Designing a nanobody against a ribosomal subunit interface protein

A glutamate on a beta strand offers a binder two things at once: a charged side chain and a backbone open to hydrogen bonding. This one belongs to the target, a ribosomal subunit interface protein from Phycisphaerae. It follows a phenylalanine and two valines, near a helix bearing lysine and arginines.

Target sequence: MKIQINYGDVEGSDALAARVTESVESAIGRFEDRVTRVEVHLRDDKQGRSGPDDNRCTMEARPAGEQPFVVEARHSDLYQAVHDCAAKLKRATTRYFERKEEV

Starting nanobody: EVQLVESGGGLVQPGGSLTLSCAASGFTFSDYSMAWYRQAPGKKRELVAGIFRGGSIIYMDSVKGRFTISRDNAKNSVYLQMNSLRAEDTAVYYCAASSGDEIGPGAEPDYWGQGTLVTVSS

Predicted complex (target, then binder):
Amino acid sequence: MKIQINYGDVEGSDALAARVTESVESAIGRFEDRVTRVEVHLRDDKQGRSGPDDNRCTMEARPAGEQPFVVEARHSDLYQAVHDCAAKLKRATTRYFERKEEV
Amino acid sequence: EVQLVESGGGLVQPGGSLTLSCAASGFTFSDYSMAWYRQAPGKKRELVAGIFRGGSIIYMDSVKGRFTISRDNAKNSVYLQMNSLRAEDTAVYYCAASSGDEIGPGAEPDYWGQGTLVTVSS
């Protein structure tokens, strides 16, 4: 399972990269044999304006032979946006694979 | 009460353009993520493009750079601008609404439209 981080207009760092990687692995690492890649996209939507929940995180997980799952979270704290997004990814991915096993 | 009504489908030549519209009613549109799916004859329904209620956009790889999804919360509508159309884009296109922040195979849209047919043939 490959993890790709697209920083967009967010300043990247080793700390941010480590947090994103750890969050994704904690969320869906149990499915690594069935997920080929996760793409993480980070955005800072401030663009000269103030607003609540200015940071966006999306996570796109691609199961082998399927279209990607995509989840989104927004938060005023980028690290919290990453955390919340990983939690959504865990729930969506777990639901998908559990349903396949029910058949 | 809840309705998603697609329009704008039709017959078009390869390289042509179409704009699909989906008008929504019966729910708070701005609280929903919106997506376009399509189903070609004999194939599974597949995601085409999605736009989250938070504004993030996703496209399937084969339409990236050719299709543009947008939404207008004031008009309760989502749009799909399709350019540089190809024969493989021929399908019934469905609008879908989801109250969750997820789009794709593991997602469960709350509402589906009836679909609009797009035919691309020379």
């Amino acid at each position: 399972m490959k993890i790709q981080i697209n920083y967009g207009d967010v300043e990247g760092s080793d700390a941010l990269a480590a947090r994103v990687t750890e969050s994704v692995e904690s969320a869906i690492g149990r499915f690594e044999d069935r997920v080929t890649r996760v793409e993480v996209h980070l955005r800072d939507d401030k663009q000269g304006r103030s607003g609540p929940d200015d940071n966006r995180c999306t996570m796109e997980a691609r199961p082998a032979g399927e279209q990607p799952f995509v989840v989104e979270a927004r938060h005023s704290d980028l690290y919290q946006a990453v955390h919340d997004c990983a939690a959504k990814l865990k729930r969506a991915t777990t639901r998908y694979f559990e349903r396949k096993e029910e058949v | 009460e809840v309705q998603l009504v697609e329009s704008g489908g039709g017959l078009v030549q390869p390289g042509g353009s179409l704009t699909l519209s989906c008008a929504a009613s019966g729910f708070t549109f701005s609280d929903y993520s919106m997506a376009w799916y399509r189903q070609a004859p004999g194939k599974k329904r597949e995601l085409v493009a999605g736009i989250f209620r938070g504004g993030s956009i996703i496209y399937m790889d084969s339409v990236k750079g050719r299709f543009t999804i947008s939404r207008d919360n004031a008009k309760n509508s989502v749009y799909l601008q399709m350019n540089s159309l190809r024969a493989e884009d021929t399908a019934v296109y469905y609008c879908a609404a989801s109250s969750g922040d997820e789009i794709g195979p593991g997602a469960e849209p709350d509402y589906w439209g009836q679909g609009t047919l797009v035919t691309v043939s020379s």

Numbering runs sequentially along each chain, not by an antibody scheme. All structures and binding changes here come from a model's assessment of each predicted interface, not from measurement.

The glutamate is target Glu72. At the start, the binder's CDR2 loop meets it with Phe52, Gly54 and Ser56, while CDR3 pairs with the same strand and reaches the helix.

Design 1. What does F52Y+E102Y do, placing a tyrosine in each loop? Result: predicted binding is greatly reduced. In the starting design, binder Phe52 rests against target Val70, Val71 and Glu72, and binder Glu102 forms a salt bridge with target Arg95. The variant cannot be placed reliably on the target, and neither change can be singled out.

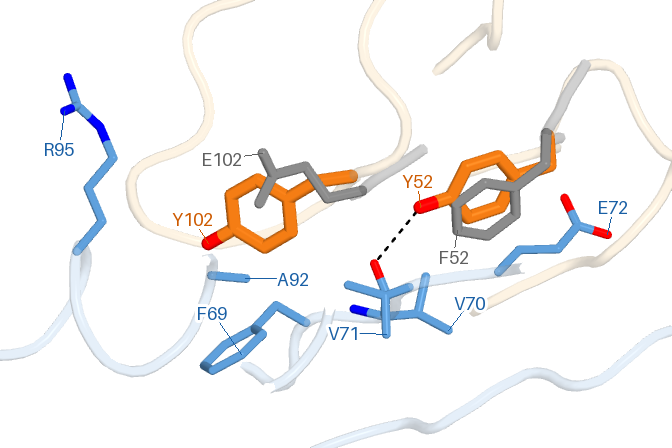
F52Y+E102Y is shown with old side chains in gray, new ones in orange and target residues, including Val70, Glu72 and Arg95, in blue. Only one of the repeated predictions is pictured each time, with dashes for its possible hydrogen bonds; the text follows the consensus of the predictions, so the two can differ.

Design 2. How does E102V+P105G, both in CDR3, compare with the start? Result: it outperforms it in silico and becomes the best design so far. Binder Val102 trades the salt bridge for packing against target Val71 and Ala92, nonpolar residues that suit a small hydrophobic side chain. Binder Pro105 lay against target Gln67, Phe69 and Tyr96, an area glycine only grazes. Framework Met60 gains contact with target Gln67 and Pro68, while binder Glu108 loses target Arg99. The valine is a plausible source of the gain, but it is not tested alone.

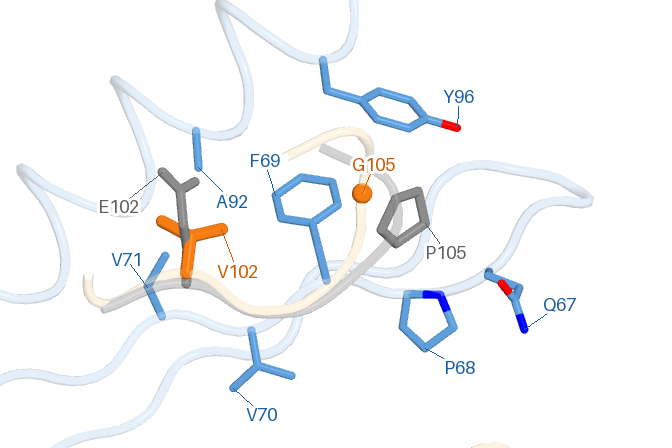
E102V+P105G is shown with target Phe69, Val71, Ala92 and Tyr96.

Design 3. What happens when I58N makes a CDR2 side chain polar? Result: the modelled interaction gets weaker. Like isoleucine, binder Asn58 touches target Val70, and it adds a hydrogen bond to target Glu60, but binder Met60 loses its packing. The bond may not repay the cost of setting an amide against a nonpolar valine.

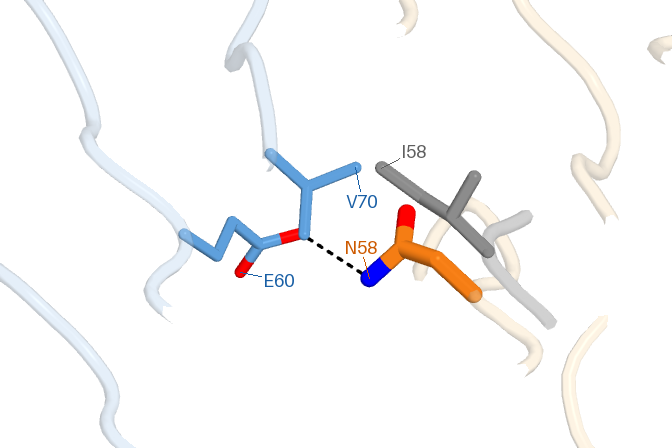
I58N is shown with target Glu60 and Val70.

Design 4. What about two conservative CDR2 changes, F52Y+S56T? Result: predicted binding falls sharply. Binder Ser56 had hydrogen bonded to target Glu72 through both backbone and side chain, with binder Phe52 packed against the same residue. No dependable arrangement emerges for the variant. An extra hydroxyl or methyl may crowd this spot, and F52Y is suspect because design 1 shares it.

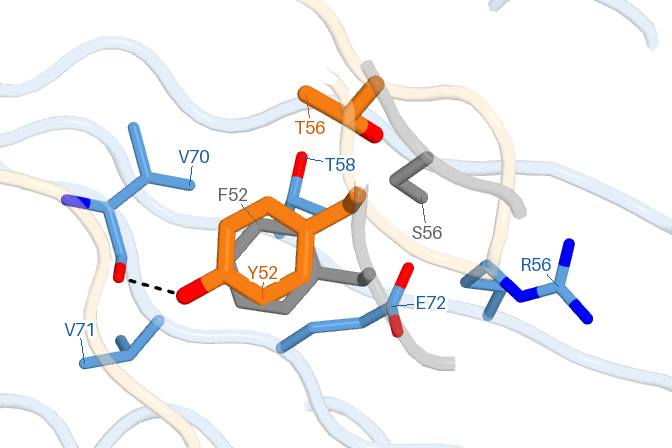
F52Y+S56T is shown with target Thr58, Val70, Val71 and Glu72.

Design 5. How do the longer CDR2 side chains of G55E+S56Q fare? Result: the design underperforms in silico. Binder Glu55, like the glycine, only brushes target Arg56 and Glu72, forming no salt bridge. Binder Gln56 lies against target Thr58 and gives up serine's hydrogen bonds to Glu72, which is probably part of the cost.

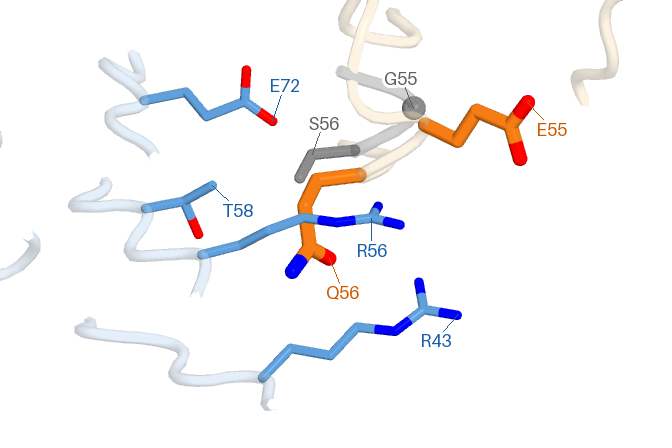
G55E+S56Q is shown with target Arg56, Thr58 and Glu72.

Design 6. What follows when V102L+I103V redistributes bulk in CDR3? Result: predicted binding is reduced. Binder Leu102 keeps target Val71 and Ala92 and also reaches Phe69, while binder Val103 retains the backbone hydrogen bond to target Val70. Binder Met60 loses target Gln67, but other contacts appear, so the contacts do not readily explain the decline.

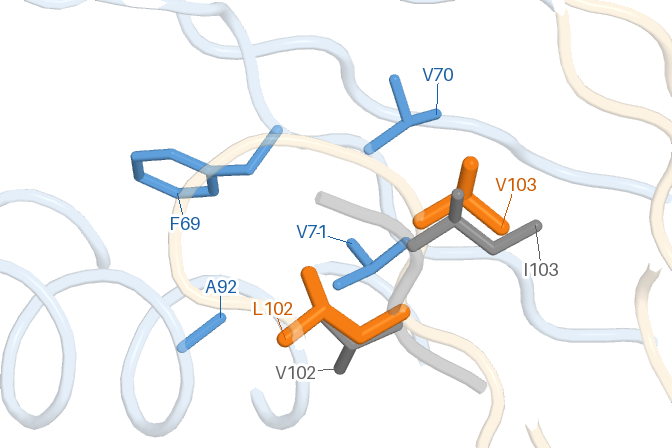
V102L+I103V is shown with target Phe69, Val70, Val71 and Ala92.

Design 7. And I103M+G105V, in the same loop? Result: the modelled interaction gets stronger, making this the best design so far. Binder Met103 keeps the backbone bond to target Val70. Where glycine hardly touched, binder Val105 nestles against target Gln67, Phe69 and Tyr96 and bonds to the backbone of Pro68. Binder Glu108 also engages target Arg95 and Arg99. Covering the aromatic patch probably helps, although the methionine may contribute too.

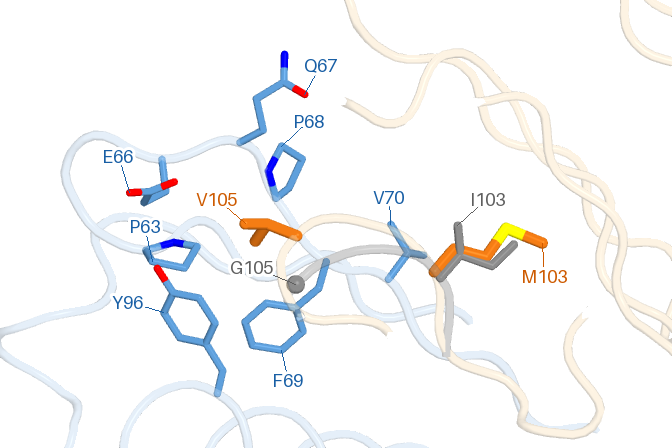
I103M+G105V is shown with target Gln67, Pro68, Phe69, Val70 and Tyr96.

Design 8. What comes of adding a carbon to each of two CDR3 side chains with D101E+V105I? Result: predicted binding is essentially unchanged, and neither change is kept. Binder Ile105 extends valine's packing to target Pro63 and Pro68. Binder Glu101 still touches target Lys88, but its salt bridge moves from there to Arg91, and the backbone bond to target Glu72 goes. Gains and losses may cancel.

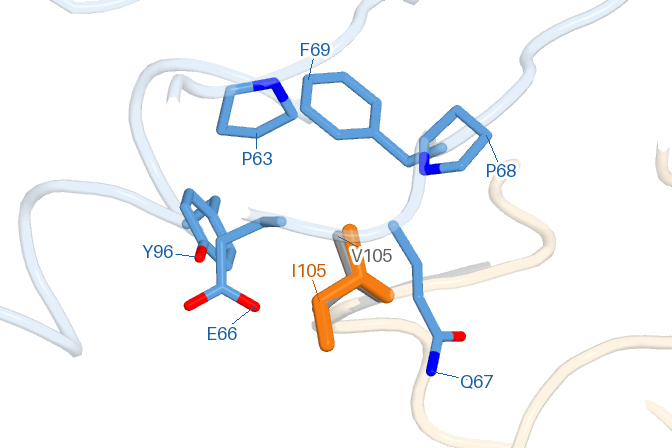
V105I is shown with target Pro63, Gln67, Pro68, Phe69 and Tyr96.

Design 9. How does S56R do, bringing a positive CDR2 residue near target Glu72? Result: it underperforms badly in silico. The binder's new arginine forms no salt bridge with Glu72, settling instead against target His41 and Thr58 and hydrogen bonding to the histidine. As in design 5, serine's bonds are lost, suggesting that a long side chain overshoots this partner.

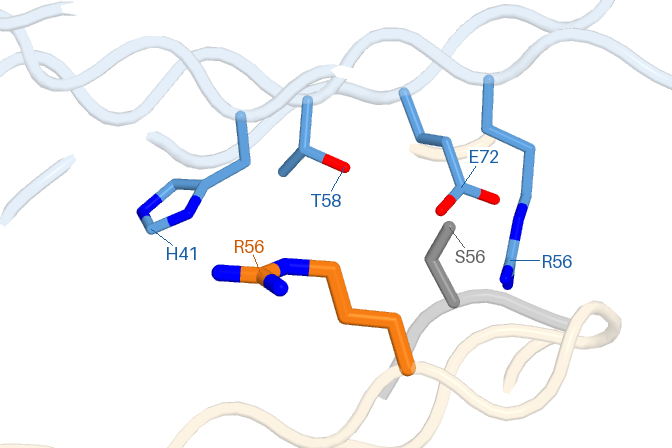
S56R is shown with target His41, Thr58 and Glu72.

Design 10. What if D101W replaces a CDR3 charge with a large aromatic group? Result: the modelled interaction holds about steady, and aspartate stays. Binder Trp101 keeps the backbone bond to target Glu72 and the packing against target Lys88. It loses the salt bridge to the lysine but also removes a negative charge close to Glu72, which may be an even trade.

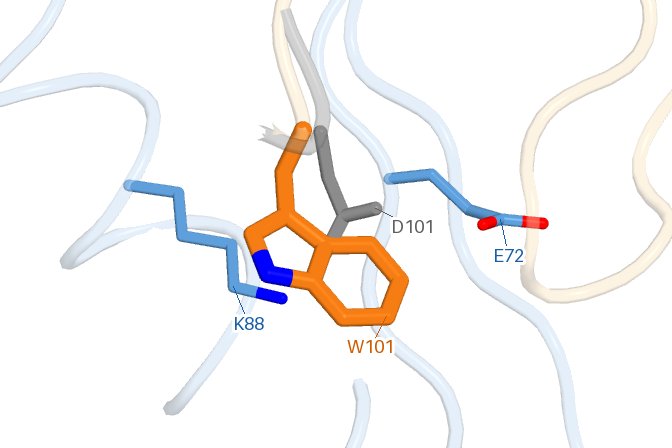
D101W is shown with target Glu72 and Lys88.

Design 11. What does a proline do in CDR2, as I58P? Result: predicted binding is improved, and this is now the best design so far. Binder Pro58 sits against target Val70, as isoleucine did, while framework contacts with target Gln67 and Pro68 disappear. These contacts do not explain the gain. Proline may steady the loop while, unlike asparagine, keeping the contact nonpolar.

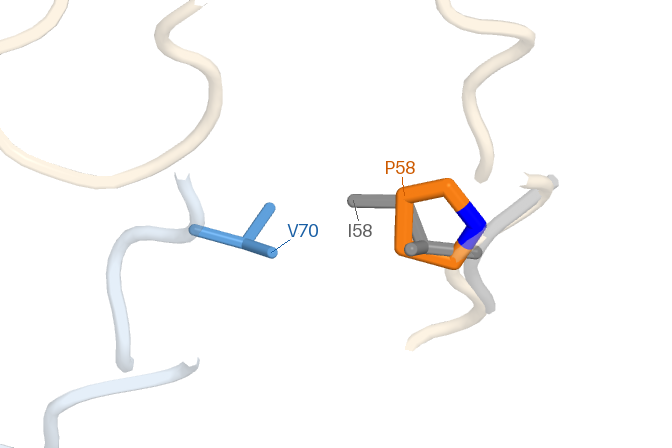
I58P is shown with target Val70.

Design 12. How does F52K+G54R fare, with two positive charges in CDR2? Result: the modelled interaction gets much weaker. Binder Phe52 had covered the target strand, and binder Gly54 had made backbone hydrogen bonds with target Glu72 and Arg74. The model finds no convincing fit for the variant, so lost aromatic packing and crowding at the glycine are both only possibilities.

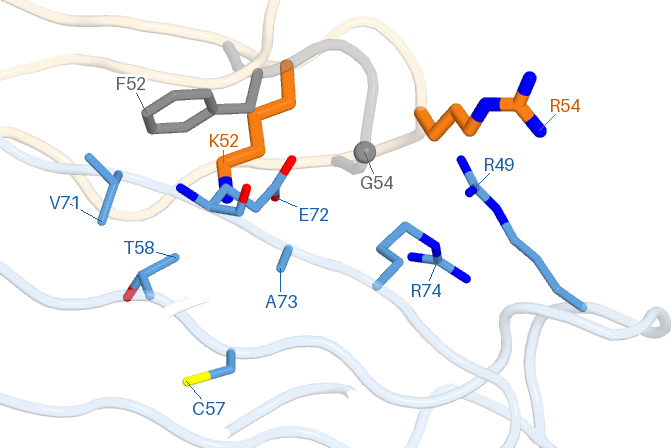
F52K+G54R is laid onto the earlier design's pose, beside target Val71, Glu72 and Arg74.

Design 13. And a negative charge in that loop, with F52D alone? Result: predicted binding drops steeply. The complex is no longer placed with confidence, and this time binder position 52 is isolated. Aspartate probably cannot replace the ring's packing on target Val70 and Val71, and it may repel target Glu72.

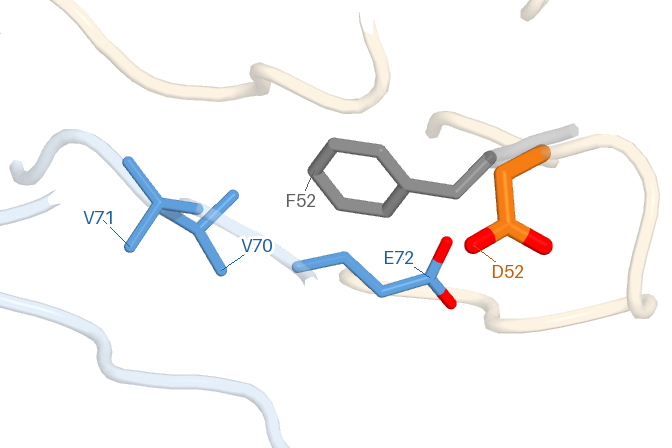
F52D is laid onto the earlier design's pose, beside target Val70, Val71 and Glu72.

Design 14. What difference does V102I make in CDR3? Result: the design underperforms in silico. Binder Ile102 touches target Val71 and Ala92 just as valine does, but binder Pro58 loses target Val70. Together with the leucine and tyrosine variants, this suggests a snug space where extra bulk shifts the rest of the binder.

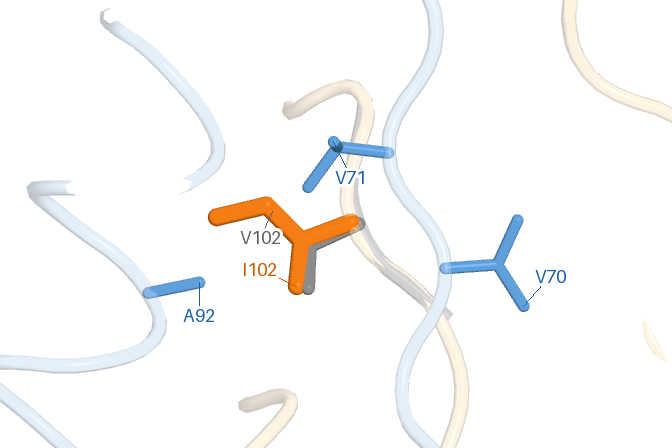
V102I is shown with target Val70, Val71 and Ala92.

Design 15. What happens when D101G puts glycine in CDR3? Result: predicted binding is reduced. Binder Gly101 keeps the backbone bond to target Glu72 but loses both packing and salt bridge with target Lys88. Since tryptophan manages without the bridge, lost packing or added flexibility is the likelier cause.

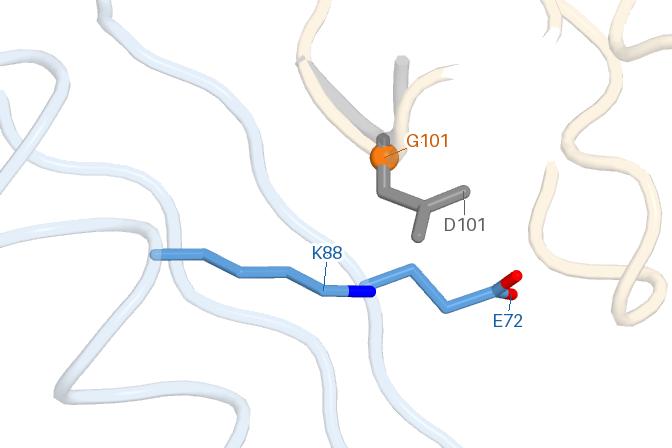
D101G is shown with target Glu72 and Lys88.

Design 16. How does F52K+S56Y do, moving the aromatic ring along CDR2? Result: it falls far behind the best design so far in silico. The changes replace both binder side chains that packed against target Glu72, and no trustworthy pose remains. That agrees with earlier changes at these positions, though their shares cannot be separated.

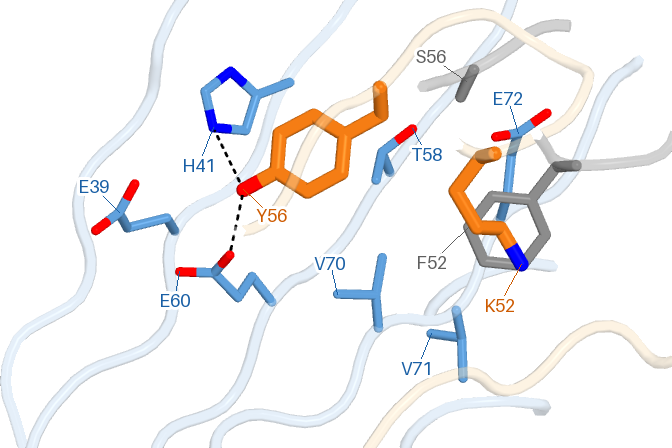
F52K+S56Y is shown with target His41, Thr58, Val70 and Glu72.

Design 17. What does R53V do, taking a charge out of CDR2? Result: predicted binding stays about level, and arginine is retained. Either side chain only skims target Glu72, which probably explains the indifference. Meanwhile, binder Asp101 loses its backbone bond to Glu72 and gains a salt bridge with target Arg91.

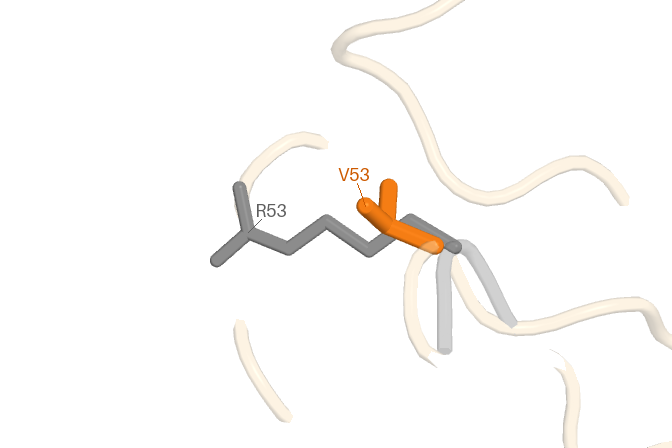
R53V is shown with no target residue near enough to draw.

Design 18. What if G54R+G104D replaces a glycine in each loop? Result: the modelled interaction gets far weaker. Binder Gly54 had bonded to target Glu72 and Arg74, while binder Gly104 lightly touched target Pro68 and Phe69. The variant's placement is too uncertain to read. Either site may need glycine's compactness, and the new arginine could be repelled by Arg74.

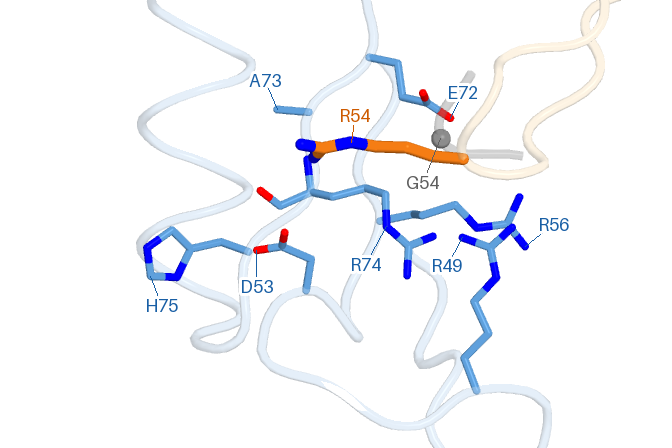
G54R is laid onto the earlier design's pose, beside target Arg56, Glu72 and Arg74.

Design 19. How does G54A+D101K, again one change per loop, compare? Result: predicted binding is reduced. Binder Ala54 preserves glycine's hydrogen bonds and adds packing against target Arg74. Binder Lys101 still touches target Lys88 but loses the salt bridge, along with the backbone bond to target Glu72. Repulsion between the lysines is plausible, though the alanine may share the blame.

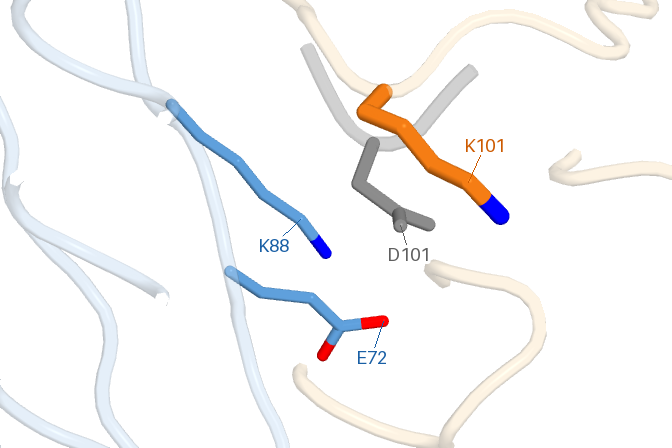
D101K is shown with target Glu72 and Lys88.

The best overall is design 11, which differs from the start by I58P+E102V+I103M+P105V. It far outperforms the starting nanobody in silico, and its interface is predicted with moderate confidence.

Final nanobody: EVQLVESGGGLVQPGGSLTLSCAASGFTFSDYSMAWYRQAPGKKRELVAGIFRGGSIPYMDSVKGRFTISRDNAKNSVYLQMNSLRAEDTAVYYCAASSGDVMGVGAEPDYWGQGTLVTVSS

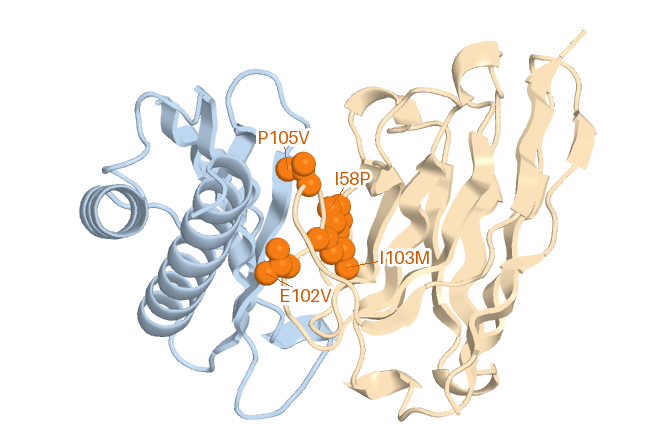
The whole final complex is shown with the target in pale blue, the binder in pale orange and side chains that differ from the start as orange spheres.

The predictions favor a binder that pairs its CDR3 backbone with target Pro68, Val70 and Glu72 and covers the nonpolar surface alongside. At binder position 102 they favor valine over larger residues, against target Val71 and Ala92. At binder position 105, a hydrophobic side chain such as valine appears to suit target Phe69 and Tyr96, though it arrives together with binder Met103. Binder position 101 accepts aspartate or tryptophan against target Lys88, whereas glycine, and possibly a positive charge, is best avoided.

In the binder's CDR2, the predictions favor keeping aromatic Phe52, compact Gly54 and short, polar Ser56 around target Glu72, with binder Pro58 against target Val70. Every design that replaces Phe52, Gly54 or Ser56 has weaker predicted binding, so long or charged side chains there are the main thing to avoid, even when their charge complements the glutamate.